User: The target is an endonuclease from Candidatus Roizmanbacteria, possibly just one domain: MHYFYILRCSGNSLYCGQTTSIGRRIKEHNEDPKKSARYTWGRRPVRLVYFEEYKTLSDVLKRELEVKSWTKKKKELLVESWKAGKK

The starting binder is a nanobody: QVQLVESGGGLVQPGGSLRLSCAASGFTSNPIYMSWVRQAPGEGFEWVSSIADGGVTNDGDSAKGRFTTSRDDAKNTLYLQMSNLQPEDTGVYYCATPRFGRGGRFRWSWGQGTQVTVSS

Predicted starting complex, target first:
């Protein structure tokens, strides 16, 4: 499985990425300076606020590129719509 | 068939503590993300907290400083340790986890809930 994910950074900004393992990747962002991203390392701690599952790398990369092109407001709306599956 | 079963609710006095549990079963692997959500009488749902695979938590305003969310992956169980409970914390507490379907929309699986009542 491939995952698109959004992290909340310590300055209230959002970071988008993709991975095959959400738990490992969050740990890397927070704890491993060699495997983290420059953006997230300086804004630790980061926490997971949204994710999606994809069967193929091609599909998850398409989604990552799409969401990265969005305004922060649009990304925030996506994150908000997902909190605990608004009923 | 996936199931989420909450337990540990009850009646407590203001200032008291409770530990809620959510047992997850029927999943092919441990859920990547699990949440606590509550509903007070006559109100909408309020997100309380979430925990991801790897143990990183995300707390709502009501949880900060009073509630601790944890998970035991060996038991496939989510916990909510609540302290300094107040009457406004009264409500039904649910655990929920996302399930992925076709078409890109997530569906949330919900437990039946456990009642928490804070009253003198």
């Amino acid at each position: 499985m491939h995952y698109f994910y959004i992290l909340r950074c310590s300055g209230n900004s959002l970071y988008c990425g993709q991975t095959t393992s959400i738990g490992r990747r969050i740990k890397e962002h927070n704890e491993d300076p060699k495997k983290s991203a420059r953006y997230t390392w300086g804004r630790r701690p980061v926490r997971l606020v949204y994710f999606e599952e994809y069967k193929t790398l091609s599909d998850v990369l398409k989604r990552e590129l799409e969401v990265k092109s969005w305004t922060k407001k649009k990304k925030e709306l996506l994150v908000e719509s997902w909190k605990a599956g608004k009923k | 068939q996936v199931q989420l079963v909450e337990s540990g609710g009850g009646l407590v006095q203001p200032g008291g503590s409770l530990r809620l549990s959510c047992a997850a079963s029927g999943f092919t692997s441990n859920p990547i993300y699990m949440s606590w959500v509550r509903q007070a009488p006559g109100e909408g749902f309020e997100w309380v907290s979430s925990i991801a695979d790897g143990g990183v938590t995300n707390d709502g305003d009501s949880a900060k400083g009073r509630f601790t969310t944890s998970r035991d992956d060996a038991k496939n169980t989510l916990y909510l340790q609540m302290s300094n409970l107040q009457p406004e914390d009264t409500g039904v507490y649910y655990c929920a986890t996302p399930r992925f379907g076709r078409g890109g929309r997530f569906r949330w699986s919900w437990g039946q809930g456990t009642q928490v009542t804070v009253s003198s």

Where does it sit?

Reply: It covers the target's helical I22, G23 and I26, the strand residues R47, L48 and Y50 to E53, and the region around W82. Numbering is sequential along each chain, without an antibody scheme. All structures and binding effects here are computed, not measured. Each step is compared with the parent, the best design so far.

User: What is the expected outcome of D53N?

Reply: Probably diminished binding. The binder's D53, in CDR2, rests against target G23. Asparagine keeps the size but drops the charge, and its variant cannot be placed reliably, so the cause is uncertain.

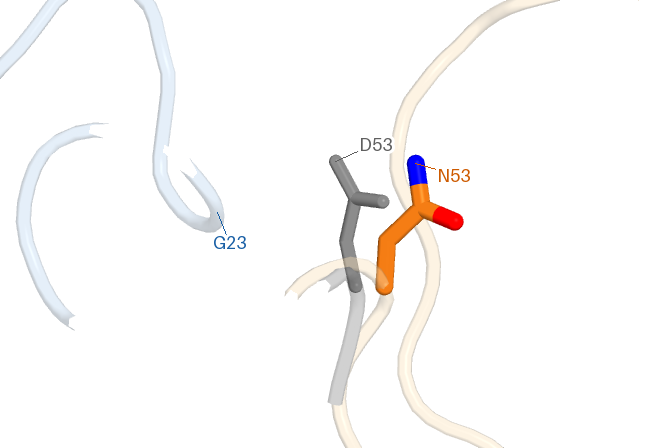
D53N near target G23, overlaid on the parent's pose, with the old side chain gray, the new orange and target residues blue. The close-ups each come from a single predicted structure, whose polar contacts are dashed; the text counts only contacts that most of the models share.

User: Were the binder to carry A52M, how would it fare?

Reply: Likely better than the parent. In CDR2, alanine reaches only target L48, while methionine also meets I22 and I26, apparently filling a hydrophobic patch. The binder's D53 gains a hydrogen bond to target S21, and its V56 trades target R47 for G23. This becomes the parent.

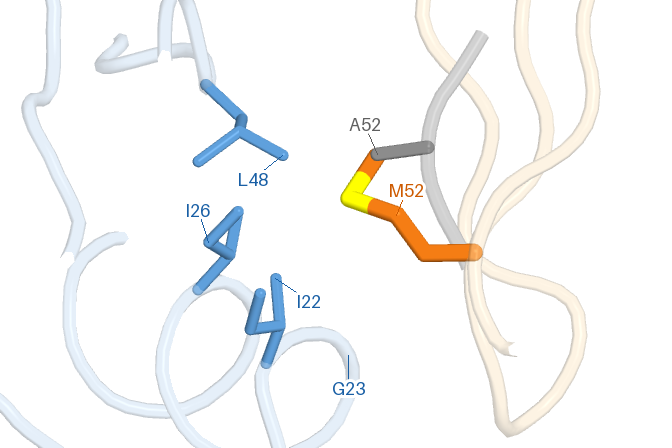
A52M with target I22, G23, I26 and L48.

User: Predict the consequence of M52Q, D53N and G104I together.

Reply: Probably much weaker engagement, with no dependable pose. The substitutions put a polar amide at the hydrophobic patch, neutralize the aspartate that bonds to target S21 and the G23 backbone, and enlarge a CDR3 glycine that grazes target E52 to Y54. Their effects cannot be separated.

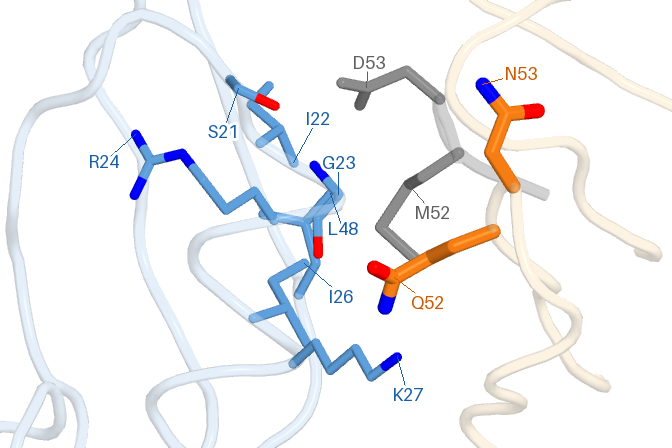
M52Q and D53N with target S21 to R24, I26, K27 and L48.

User: Any penalty from G104F, F106S and W108F?

Reply: Yes, a large predicted one, and the pose is unresolved. In the parent's CDR3, F106 lies against target Y50 and W82, and W108 against W82, A84 and G85. Shrinking both may uncover W82, though the added bulk at binder position 104 could also matter.

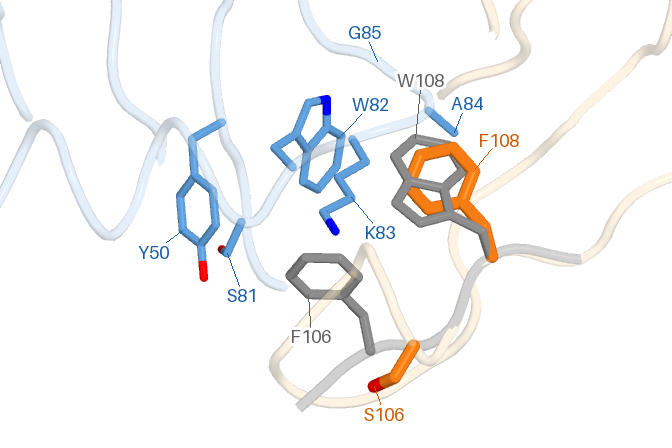
F106S and W108F overlaid on the parent's pose, near target Y50 and S81 to G85.

User: Would the D53S variant bind less well?

Reply: Yes, far less well by prediction, with no trustworthy placement. Serine can form hydrogen bonds, but may be too short to replace aspartate's pair to target S21 and G23.

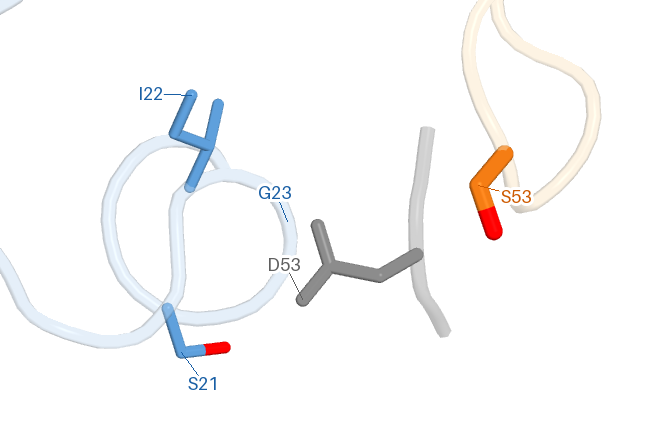
D53S with target S21, I22 and G23.

User: After I32F, F100V and W108F, does binding go down?

Reply: Yes, it is predicted to fall sharply, and no clear pose emerges. The binder's I32, in CDR1, nestles against target Y3, I22 and F51, while its F100, in CDR3, lies along target F51 to E53. One side chain grows and two shrink, so no single substitution can be blamed.

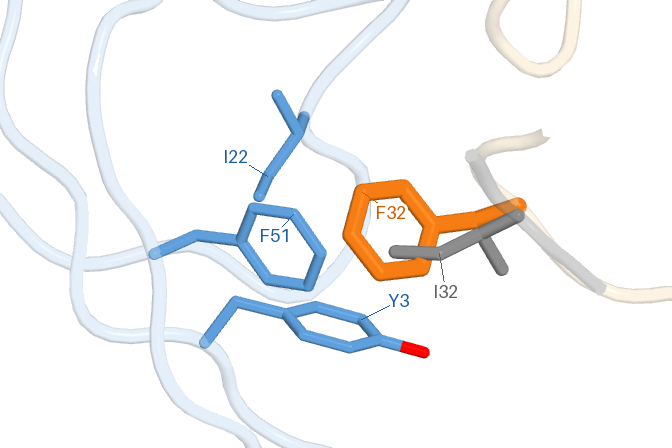
I32F with target Y3, I22 and F51.

User: What should I expect from S35P?

Reply: Probably diminished binding. This CDR1 serine only brushes target A84, and proline makes no lasting contact. CDR2 gains contacts with target G23, K27 and L48, so the contacts do not explain the decline. Proline may disturb the nanobody's strand.

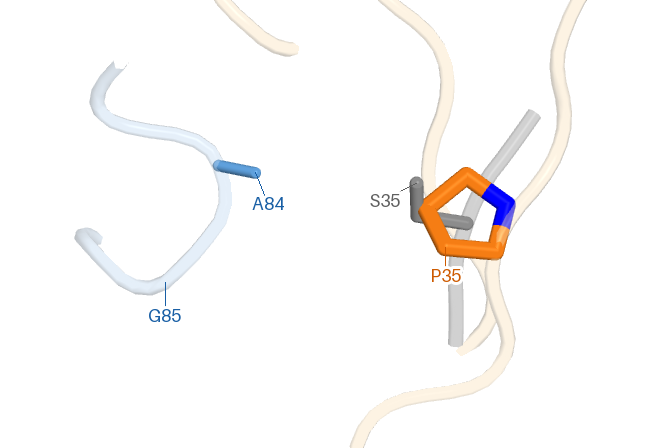
S35P with target A84 and G85.

User: How would a binder carrying Y33V fare?

Reply: Likely far worse than the parent, with its position on the target uncertain. Y33, in CDR1, spans target L48, F51 and W82, a reach that small, branched valine presumably lacks.

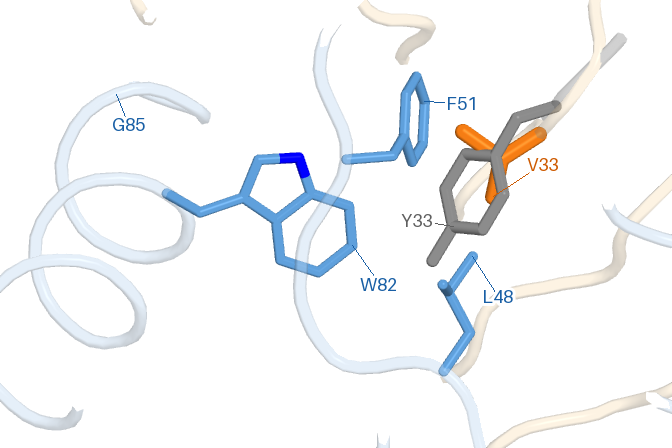
Y33V with target L48, F51, W82 and G85.

User: What does M52R do to engagement?

Reply: It probably weakens it greatly, leaving no credible pose. Arginine is long and flexible like methionine, but would bring a charge among the target's hydrophobic I22, I26 and L48.

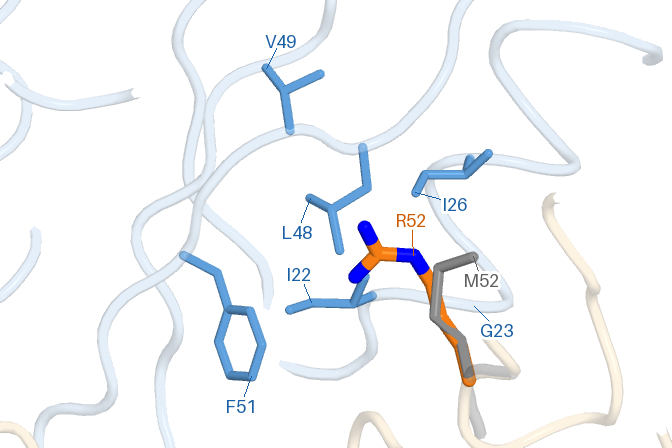
M52R overlaid on the parent's pose, near target I22, G23, I26, L48, V49 and F51.

User: Is there a penalty for Y33M?

Reply: Yes, a heavy one in the prediction, with no settled pose. Methionine is longer than valine, yet it too fares badly, suggesting that target L48, F51 and W82 favor a flat ring.

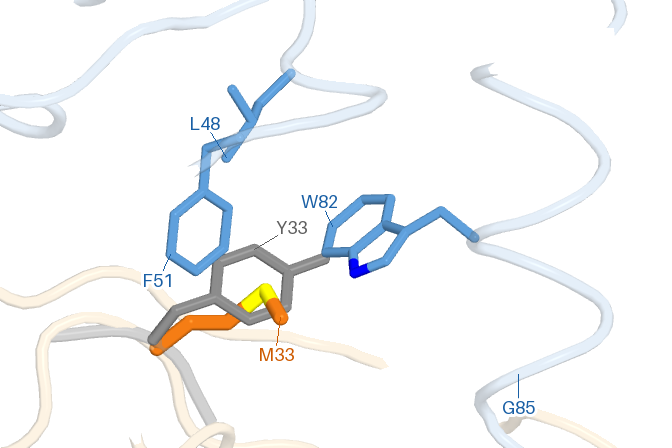
Y33M with target L48, F51, W82 and G85.

User: Would D53L bind less well than the parent?

Reply: Yes, it is expected to bind much less well, and its placement is doubtful. Leucine roughly matches aspartate's shape, but its side chain cannot hydrogen bond to target S21 or G23.

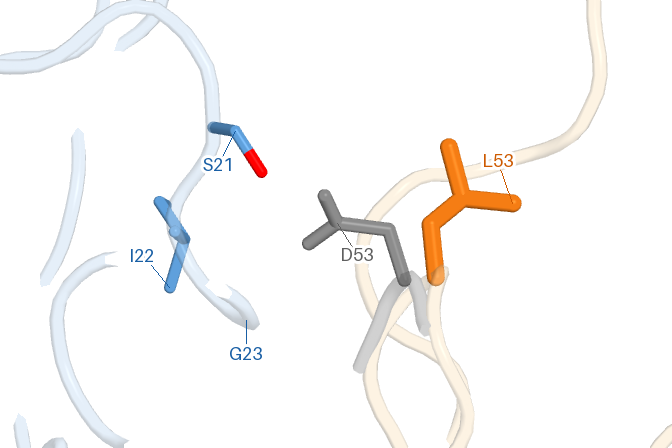
D53L overlaid on the parent's pose, near target S21, I22 and G23.

User: With M52F, does binding drop?

Reply: Yes, the predicted drop is steep, without a reliable pose. Phenylalanine is hydrophobic too, but its rigid ring may not fit between target I22, I26 and L48 as methionine does.

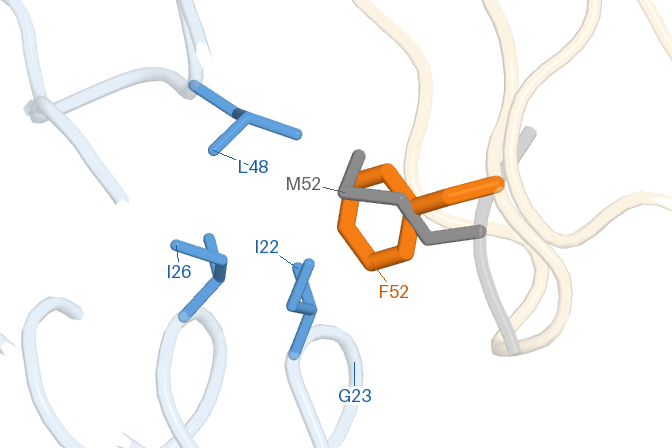
M52F with target I22, G23, I26 and L48.

User: What is the likely outcome of S35D, M52F and D53P?

Reply: Probably greatly diminished binding, with no convincing pose. M52F already does that alone. Proline also removes the side chain bonding to target S21 and G23, and aspartate adds charge near target A84, but their shares are unknown.

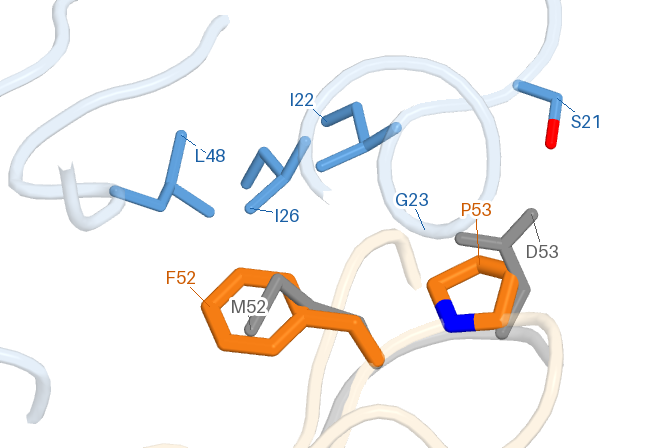
M52F and D53P overlaid on the parent's pose, near target S21 to G23, I26 and L48.

User: Were the binder to carry G54F, how would it compare?

Reply: Likely better than the parent. This CDR2 glycine has no stable contact, whereas phenylalanine lies against target R24, and aromatic rings pair well with arginine. The binder's V56 also gains target K27, and its W108 gains K83. G54F joins A52M in the parent.

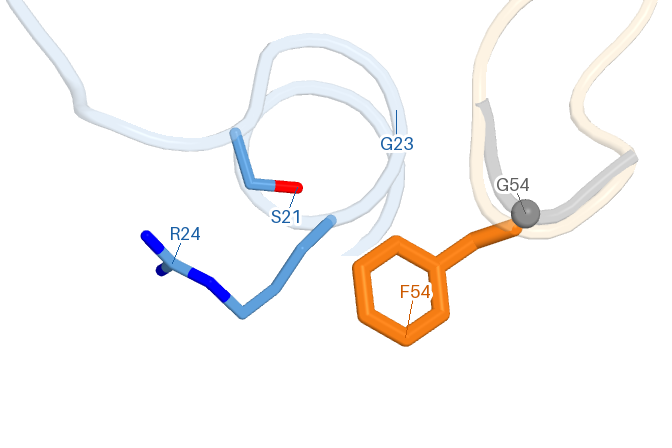
G54F with target S21, G23 and R24.

User: Predict the consequence of F54V.

Reply: Probably weaker engagement. Valine touches target G23 instead of R24, and the added contacts with target K27 and K83 disappear. The ring's reach toward R24 seems to matter, so phenylalanine stays.

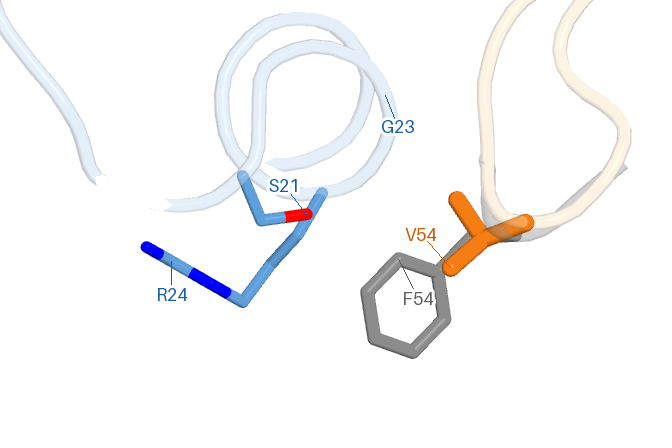
F54V with target S21, G23 and R24.

User: Any cost to Y33W?

Reply: Yes, a predicted penalty. Tryptophan keeps target F51 and W82 but loses L48. It retains a defined pose, unlike valine or methionine, which suggests a ring helps and tyrosine's fits best.

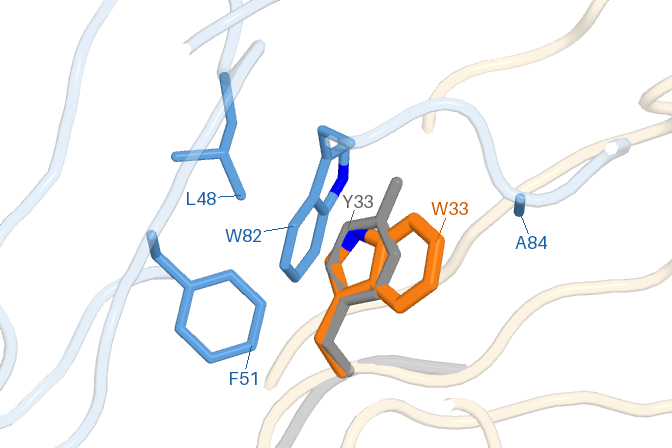
Y33W with target L48, F51, W82 and A84.

User: Would a variant with N58Q, F100Y and F106Y bind less well?

Reply: No, it is predicted to bind far better, and it becomes the parent. In CDR2, the longer Q58 keeps target R47 and reaches L48, hydrogen bonding to its backbone. Y100 keeps phenylalanine's packing and adds hydrogen bonds to target W82 and the F51 backbone. Y106 gives up target Y50, stays on W82, and bonds to the side chain and backbone of S81.

Elsewhere, the binder's M52 trades target I26 for G23, and its V56 loses K27. The new hydrogen bonds plausibly drive the gain, but no substitution is tested alone.

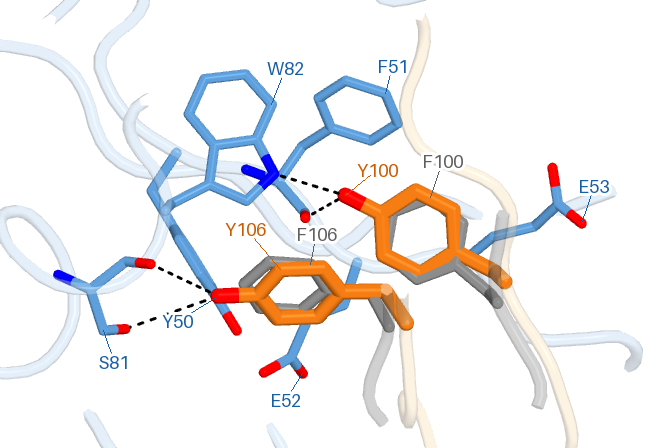
F100Y and F106Y with target Y50 to E53, S81 and W82.

User: Which design comes out best overall?

Reply: The one with A52M, G54F, N58Q, F100Y and F106Y. It has a confidently modelled interface and is predicted to bind far better than the start: QVQLVESGGGLVQPGGSLRLSCAASGFTSNPIYMSWVRQAPGEGFEWVSSIMDFGVTQDGDSAKGRFTTSRDDAKNTLYLQMSNLQPEDTGVYYCATPRYGRGGRYRWSWGQGTQVTVSS

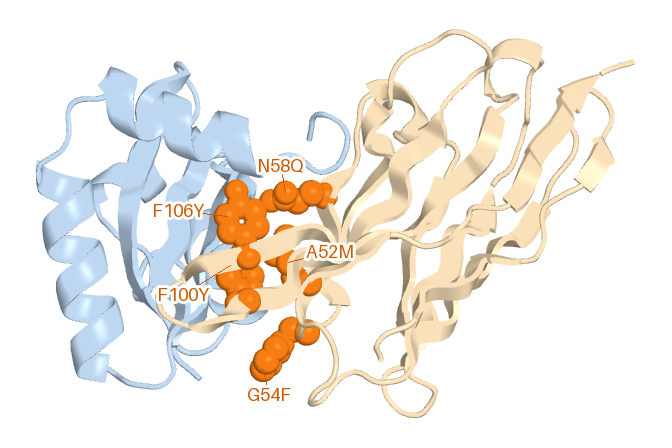
The final complex, with the target pale blue, the binder pale orange and side chains that differ from the start as orange spheres.

User: What does this target want from a binder?

Reply: The predictions favor hydrophobic packing edged with hydrogen bonds. On the binder, that means tyrosine at 33 across target L48, F51 and W82, flexible methionine at 52 against I22 and L48, aspartate at 53 for S21 and G23, and phenylalanine at 54 against R24.

As a group, the binder's Q58, Y100 and Y106 are favored for bonding to target L48, F51, S81 and W82. Binder I32 and W108 also carry the interface, on target F51 and W82 respectively, though neither is varied alone.

The predictions disfavor charge or a rigid ring at binder position 52, asparagine, serine or leucine at 53, valine at 54, proline at 35, and every replacement tried for Y33.